Student: How does a nanobody grip a mostly helical site where methionine, leucine, isoleucine and aromatic rings lie beside lysines, arginines and a glutamate? The target is stage VI sporulation protein F from Paenibacillaceae, possibly just one domain of it.

Target sequence: MRYVEYGISPELVQAVKERLKDPGLREQVKAMLQGVTKEHLQHPAAIRQLIASVSYVIDIAIDEQQTASITQFVLDQKIDPNNMFHLIKLWGMFR

Starting nanobody: QVKLEESGGGLVQAGRSLRLSCAASEHLEYVLLLGWFRQAPGKERESVAVIRYDSSITSYADSVKGRFTISRDNAKKTLYLQMNSLKPEDTAVYYCAAFRLGPDLSTSWGQGTQVTVSS

The two are predicted to dock like this:
Amino acid sequence: MRYVEYGISPELVQAVKERLKDPGLREQVKAMLQGVTKEHLQHPAAIRQLIASVSYVIDIAIDEQQTASITQFVLDQKIDPNNMFHLIKLWGMFR
Amino acid sequence: QVKLEESGGGLVQAGRSLRLSCAASEHLEYVLLLGWFRQAPGKERESVAVIRYDSSITSYADSVKGRFTISRDNAKKTLYLQMNSLKPEDTAVYYCAAFRLGPDLSTSWGQGTQVTVSS
């Protein structure tokens, strides 16, 4: 299922990709996500906090509608951060 | 920018081992994941083993768990696949791949190396 079907803005996705070209920002975001578990990614409040934290680090405003759309997308994907095949599948969705 | 070259394929009897290598020609900037994929005749390319670039976390296809081991040598910029207890079902062209986060998400592929397992 494509992220656009959740109402996630392609413009937002492109802006995030652009910011993450910076190795320093990429390392900060990776550090922020260190320790995130499968259980965290099934809890809406934890997902919302992660979105807010990433938004702050990469200096991209993410409004409430986009936050809600991203949260539902993450819940539906049932992401296990330790399953690299899940990450590859997500990779294909954001190409 | 990133060029990948596989080696180590060949014809081998079932039950024996092969070690595949994948050499990177340049720096692995922006690489998030490295992996081995395979494609058997008439089938789609499938993931075999993947390693997260900045850690030792790995994932394996069920069909190869316990038999194959992915690893890398950072000093030599080389990705390996140790393939033990080979079966005829493992016959395929094996590709290494690098998954990068840049202006667009991109994937670099090697040319492939043939592995043929005879019974």
């Amino acid at each position: 299922m494509r992220y656009v079907e959740y109402g996630i803005s392609p413009e937002l996705v492109q802006a995030v990709k652009e910011r993450l070209k910076d190795p320093g920002l990429r390392e900060q975001v990776k550090a922020m996500l260190q320790g995130v578990t499968k259980e965290h990614l099934q809890h809406p409040a934890a997902i919302r906090q992660l979105i807010a934290s990433v938004s702050y680090v990469i200096d991209i405003a993410i409004d409430e509608q986009q936050t809600a759309s991203i949260t539902q997308f993450v819940l539906d994907q049932k992401i296990d951060p330790n399953n690299m095949f899940h990450l590859i599948k997500l990779w294909g969705m954001f190409r | 920018q990133v060029k990948l070259e596989e080696s180590g394929g060949g014809l081998v009897q079932a039950g024996r081992s092969l070690r595949l290598s994948c050499a990177a020609s340049e720096h692995l900037e922006y690489v998030l994941l490295l992996g081995w994929f395979r494609q058997a005749p008439g089938k789609e390319r499938e993931s075999v083993a993947v390693i997260r670039y900045d850690s030792s976390i790995t994932s394996y296809a069920d069909s190869v768990k316990g038999r194959f081991t992915i690893s890398r040598d950072n000093a030599k910029k080389t990705l390996y696949l140790q393939m033990n207890s080979l079966k005829p079902e493992d016959t395929a062209v094996y590709y290494c791949a690098a998954f990068r986060l840049g202006p667009d998400l991109s994937t670099s592929w090697g040319q492939g190396t043939q592995v043929t397992v005879s019974s």

Tutor: It must cover nonpolar surface while leaving charges with partners or water. Initially, binder V50 and S59 meet target M84 and F85, binder F99 and L105 meet target W91, and binder D54 pairs with target K30. Numbering is sequential along each chain, with no antibody scheme. All structures and binding effects here are computed, not measured.

Student: What does S59M do in CDR2?

Tutor: It is strongly disfavored by the calculation. Serine hydrogen-bonds to the backbone of target M84 and rests against M84 and F85. Methionine lacks that hydroxyl and needs more room, which may explain why no reliable binding arrangement emerges.

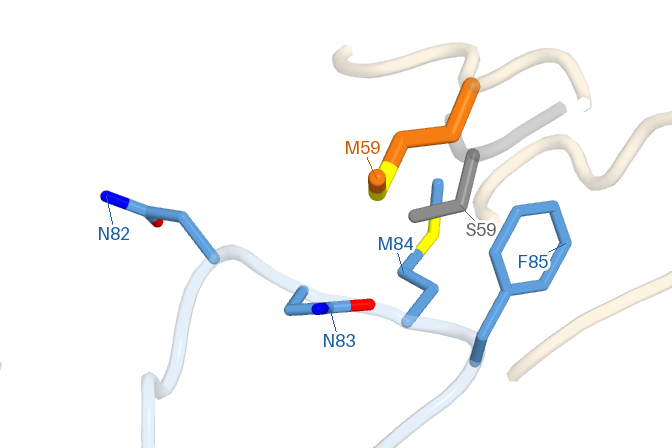
S59M beside target N82, N83, M84 and F85, with the old side chain gray, the new one orange and target residues blue. Throughout, dashed lines are the polar contacts of just the one model drawn; the description keeps to bonds found in a majority of the models.

Student: And I57K, in the same loop?

Tutor: It is computed to be about neutral. Lysine keeps isoleucine's contacts with target N82 and M84 and adds a hydrogen bond to N82, perhaps merely replacing one to water. The starting design remains the current lead.

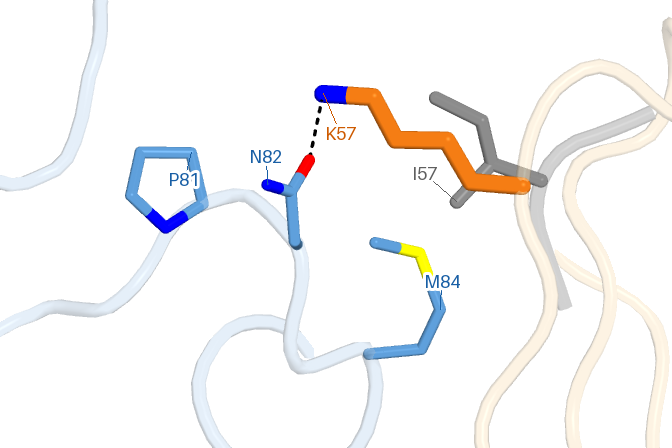
I57K beside target P81, N82 and M84.

Student: What about Y30N in CDR1?

Tutor: The calculation is essentially indifferent, so the edit is set aside. Asparagine lies against target R26, as tyrosine does, and also hydrogen-bonds to it, while binder L32 reaches target K30. Extra contacts need not improve a design.

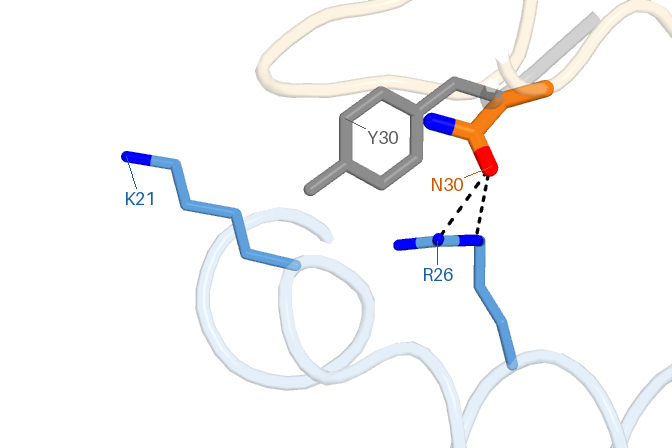
Y30N with target K21 and R26.

Student: How does D104E in CDR3 fare?

Tutor: It is favored by the calculation and becomes the current lead. Aspartate only grazes target Q14, and glutamate has no consistent partner. Binder L33 gains contact with target I88, so the fit may shift, but the contacts offer no clear explanation.

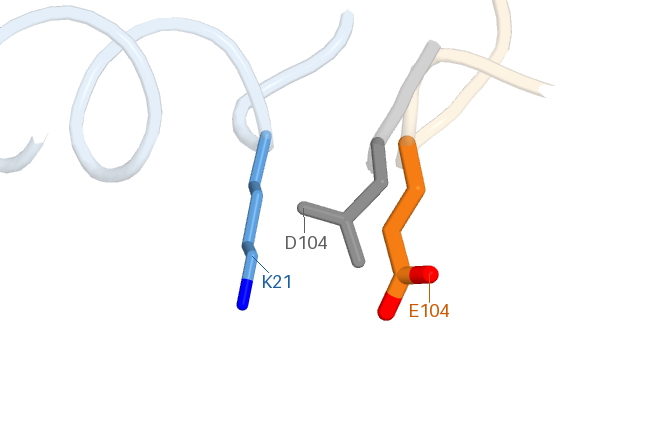
D104E near target K21, with the old binder overlaid on the new pose.

Student: What happens with V50M/F99H/L105Y, spanning CDR2 and CDR3?

Tutor: This variant is computed to be highly unfavorable. In the current lead, V50 covers target M84, F85 and I88, F99 covers target I88 and W91, and L105 also meets W91. With these nonpolar side chains enlarged or made more polar, no dependable complex is predicted. The blame cannot be assigned to one edit.

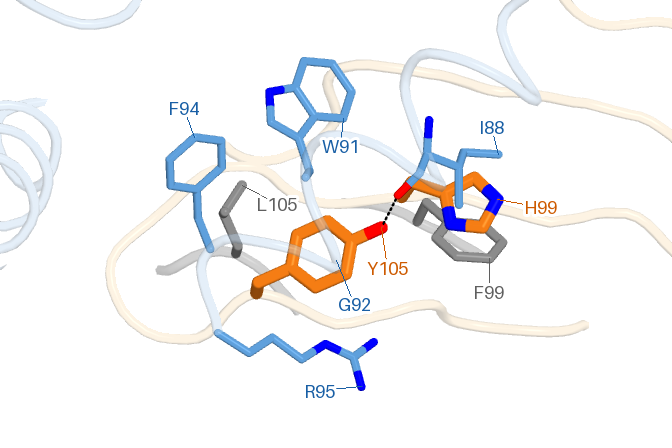
L105Y and F99H with target I88, W91, F94 and R95.

Student: And Y30N/I57R/L101D, one edit in each CDR?

Tutor: The calculation strongly favors it, and all three carry forward. The old side chains only brush the target in the preceding lead. Now D101 forms salt bridges with target R26 and K30 and touches W91, while R57 hydrogen-bonds to target N82 and lies against N82 and M84. N30 still just skims target R26. Elsewhere, binder E104 pairs with target K21, and binder T107 hydrogen-bonds to target R95. An acid between two basic groups plausibly helps, but no variant isolates L101D.

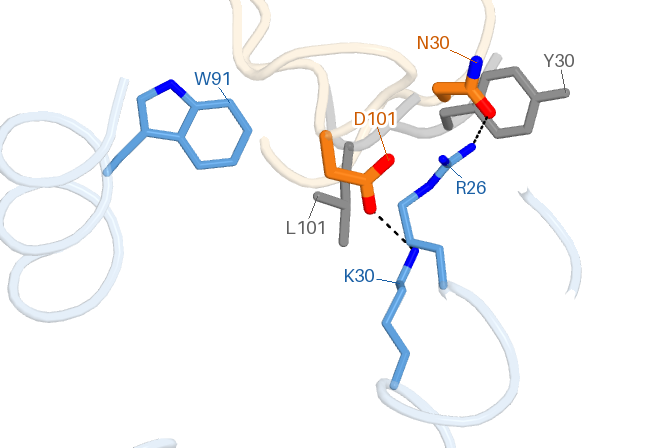
L101D and Y30N with target R26, K30 and W91.

Student: What does T107S do in CDR3?

Tutor: It is computed to be favorable and joins the current lead. Threonine's hydrogen bonds to target W91 and R95 give way to simple packing against W91. The backbone of binder R100 now bonds to W91, binder L33 meets target L87, and binder D101 shifts its packing from target W91 to R26, although binder E104 loosens from target K21. Removing a methyl group may let the loop settle differently.

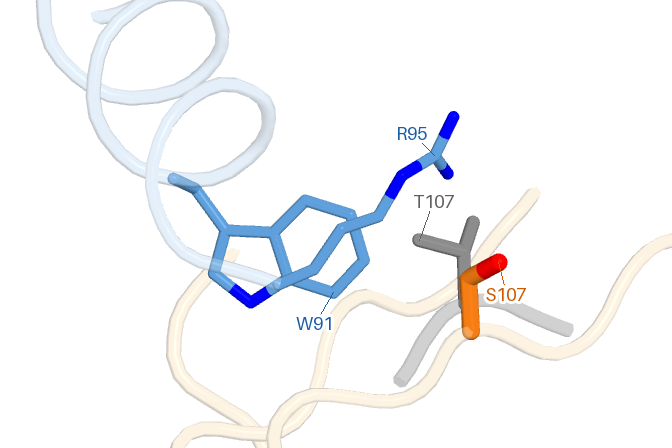
T107S beside target W91 and R95.

Student: How about P103S, also in CDR3?

Tutor: The calculation disfavors it. Proline rests against target K21, which serine scarcely reaches. Losing the ring's surface or rigidity may outweigh the relief of binder D101 no longer sitting near the like charge of target E27.

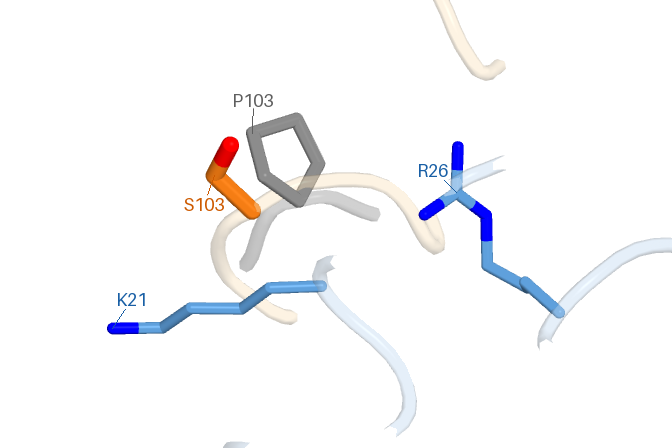
P103S with target K21 and R26.

Student: What comes of F99V?

Tutor: It is computed to be very unfavorable. Phenylalanine spans target I88 and W91, whereas the valine variant has no trustworthy placement. A short, branched side chain probably cannot bridge that nonpolar surface.

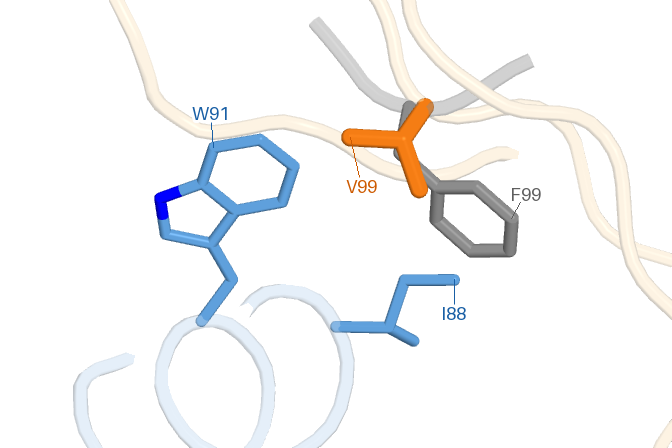
F99V beside target I88 and W91.

Student: And S59Q?

Tutor: That is heavily disfavored by the calculation. Glutamine keeps the bond to target M84's backbone and adds one to target N83, but its packing moves from M84 to N83. Binder R52 loses M84 too. Hydrogen bonding alone seems insufficient when a longer side chain disturbs the fit.

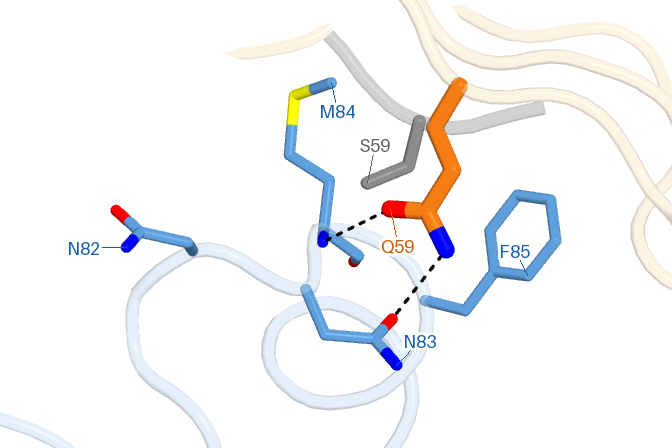
S59Q with target N82, N83, M84 and F85.

Student: What does E104L do?

Tutor: It is computed to be strongly unfavorable. Glutamate has only a glancing contact with target K21 in the current lead, yet leucine leaves the binding arrangement uncertain. The contacts explain little, though a negative charge may help at a distance from the target's basic residues.

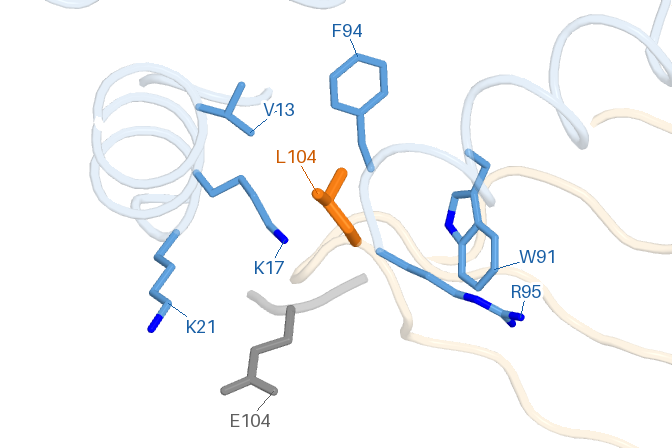
E104L overlaid on the earlier design's pose, near target K17, K21, W91 and R95.

Student: What about S106L, further along CDR3?

Tutor: The calculation disfavors it by a wide margin. Both side chains merely graze target W91. Despite new packing elsewhere, the hydrogen bonds from binder N30 to target R26 and from binder R100's backbone to W91 disappear, suggesting an indirect cost through loop shape.

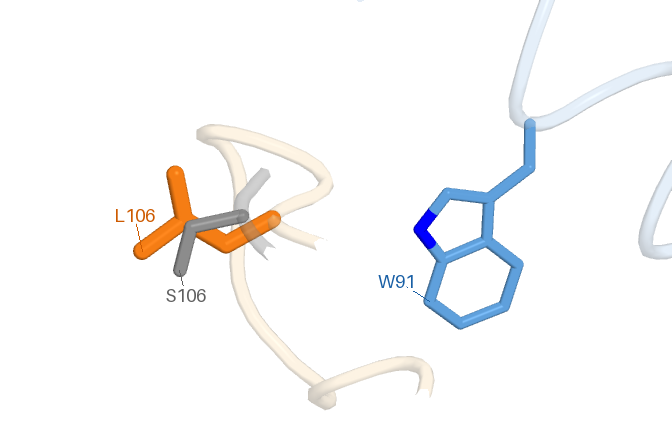
S106L beside target W91.

Student: How does L105I fare?

Tutor: It is computed to be markedly unfavorable. Leucine lies against target W91, F94 and R95, and isoleucine trades F94 for target K17. The two are isomers, so branching nearer the backbone probably suits this aromatic patch poorly.

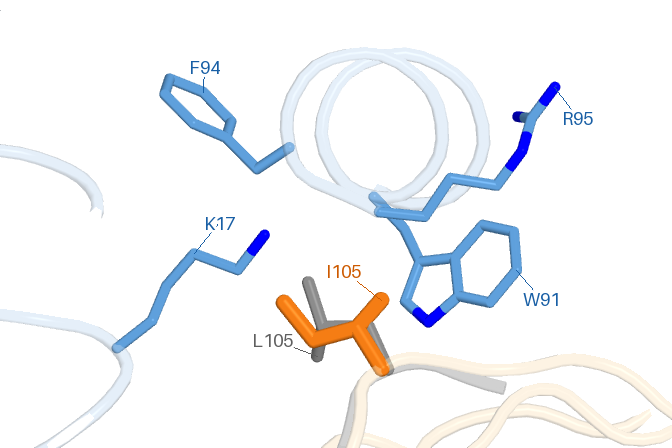
L105I with target K17, W91, F94 and R95.

Student: And F99L?

Tutor: It is strongly disfavored by the calculation. Phenylalanine's contacts with target I88 and W91 give way to a complex that cannot be placed reliably. Together with valine, this suggests that being nonpolar is insufficient and the broad, flat ring matters.

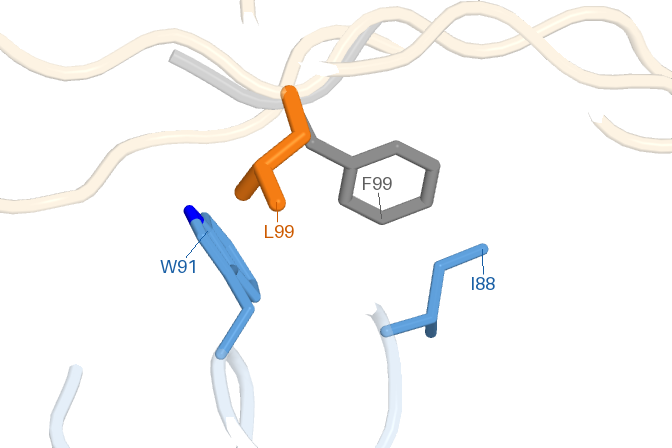
F99L overlaid on the earlier design's pose, beside target I88 and W91.

Student: What happens next door with R100L?

Tutor: That is computed to be highly unfavorable. The backbone bond to target W91 survives, and other binder residues gain contacts there. However, target R26 loses its salt bridge with binder D101 and its hydrogen bond with binder N30. Arginine may help position the neighboring aspartate.

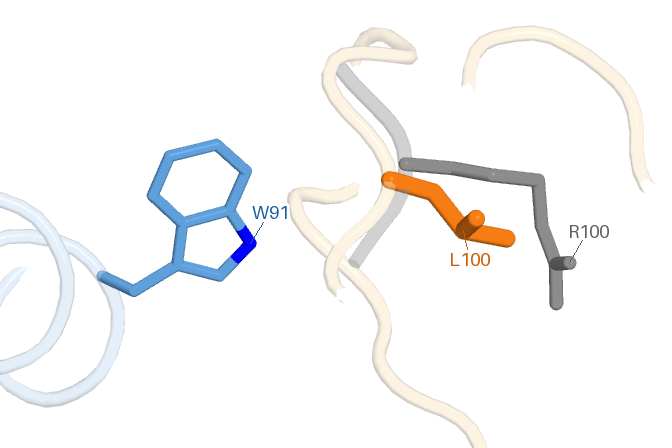
R100L beside target W91.

Student: What does L105Y do alone?

Tutor: The calculation disfavors it, though less than isoleucine. Tyrosine keeps target R95 and reaches K17, but gives up both W91 and F94. Its larger, polar-tipped ring apparently fits that patch less well than leucine. The contacts do not explain why it costs less than isoleucine.

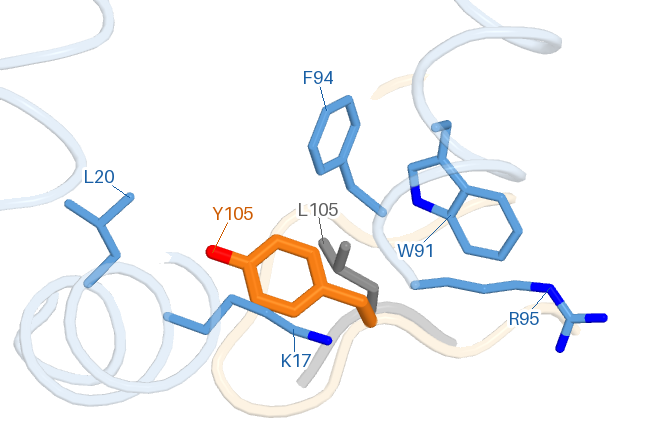
L105Y with target K17, W91, F94 and R95.

Student: How about G102T/P103Y/S107T, all in CDR3?

Tutor: The combination is computed to be very unfavorable. T102, like glycine, hardly meets target R26. Y103 keeps target K21 and adds L20, while T107 only brushes target W91 and R95. Binder N30 and D101 both lose their bonds to R26, a plausible cost that cannot be traced to one edit.

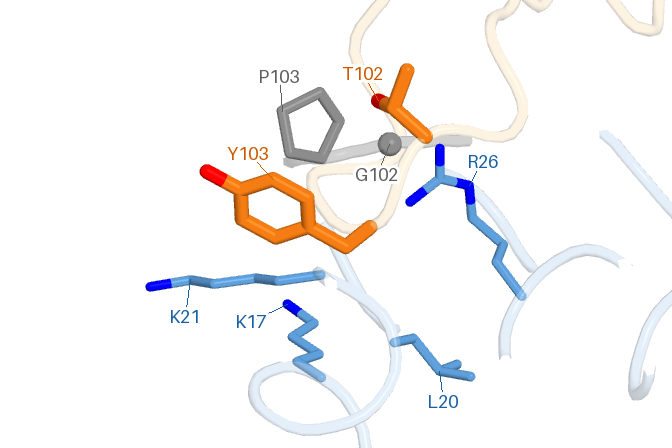
P103Y and G102T with target K17, L20, K21 and R26.

Student: And S59L?

Tutor: The calculation strongly disfavors it. Leucine touches target N83, M84 and F85 but cannot make serine's hydrogen bond, and binder R57 loses M84. Alongside methionine and glutamine, this suggests the position needs both small size and a hydrogen-bonding group.

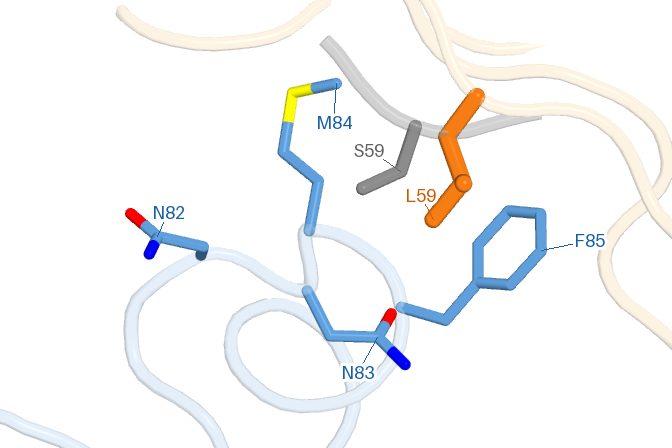
S59L with target N82, N83, M84 and F85.

Student: What comes of D101E?

Tutor: It is computed to be strongly unfavorable. Aspartate forms salt bridges with both target R26 and K30. Glutamate keeps only K30 and stays near the repelling target E27, while binder N30 loses its bond to R26. The extra methylene probably misplaces the charge.

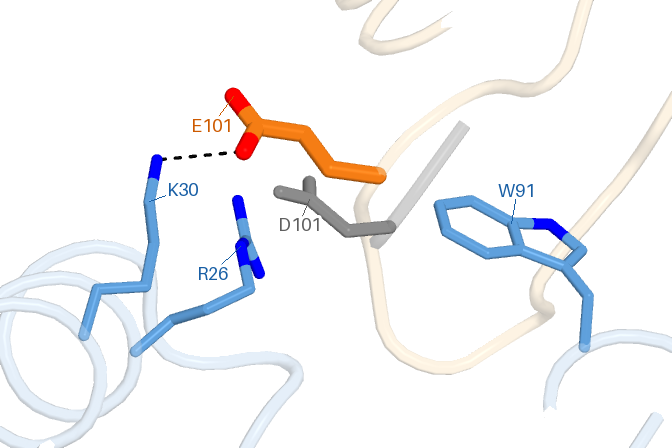
D101E with target R26, K30 and W91.

Student: Which design comes out best overall?

Tutor: The one carrying Y30N/I57R/L101D/D104E/T107S. The calculation strongly favors it over the start, and its interface is predicted with confidence.

Final nanobody: QVKLEESGGGLVQAGRSLRLSCAASEHLENVLLLGWFRQAPGKERESVAVIRYDSSRTSYADSVKGRFTISRDNAKKTLYLQMNSLKPEDTAVYYCAAFRDGPELSSSWGQGTQVTVSS

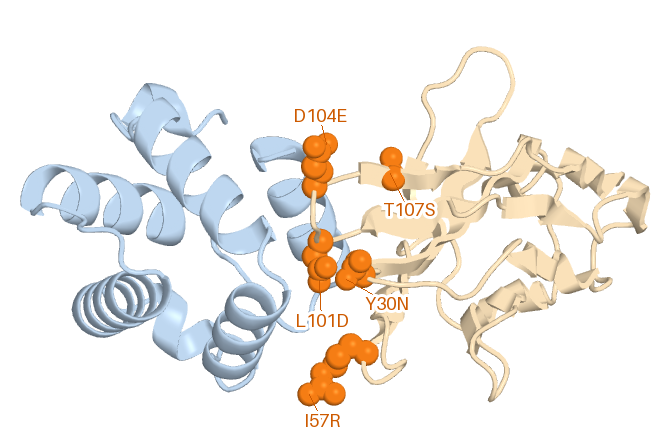
The final complex, with the target pale blue, the binder pale orange and side chains that differ from the start as orange spheres.

Student: So what does this target want from a binder?

Tutor: The predictions favor a closely fitted nonpolar core: binder V50 against target M84, F85 and I88, an aromatic F99 across target I88 and W91, and leucine at 105 against target W91 and F94. Beside it, they favor a small serine at 59 that bonds to target M84's backbone.

Around that core, they favor a short acid at binder 101 between target R26 and K30. It is accompanied by binder N30 at target R26 and binder R57 at target N82, whose separate contributions are unresolved. In CDR3 they prefer R100, P103, E104, S106 and S107, several of which probably act through loop shape or charge.

They argue against enlarging binder position 59, shrinking 99, reshaping 105, lengthening the acid at 101, or placing leucine at 100, 104 or 106, even where the existing side chain makes little direct contact.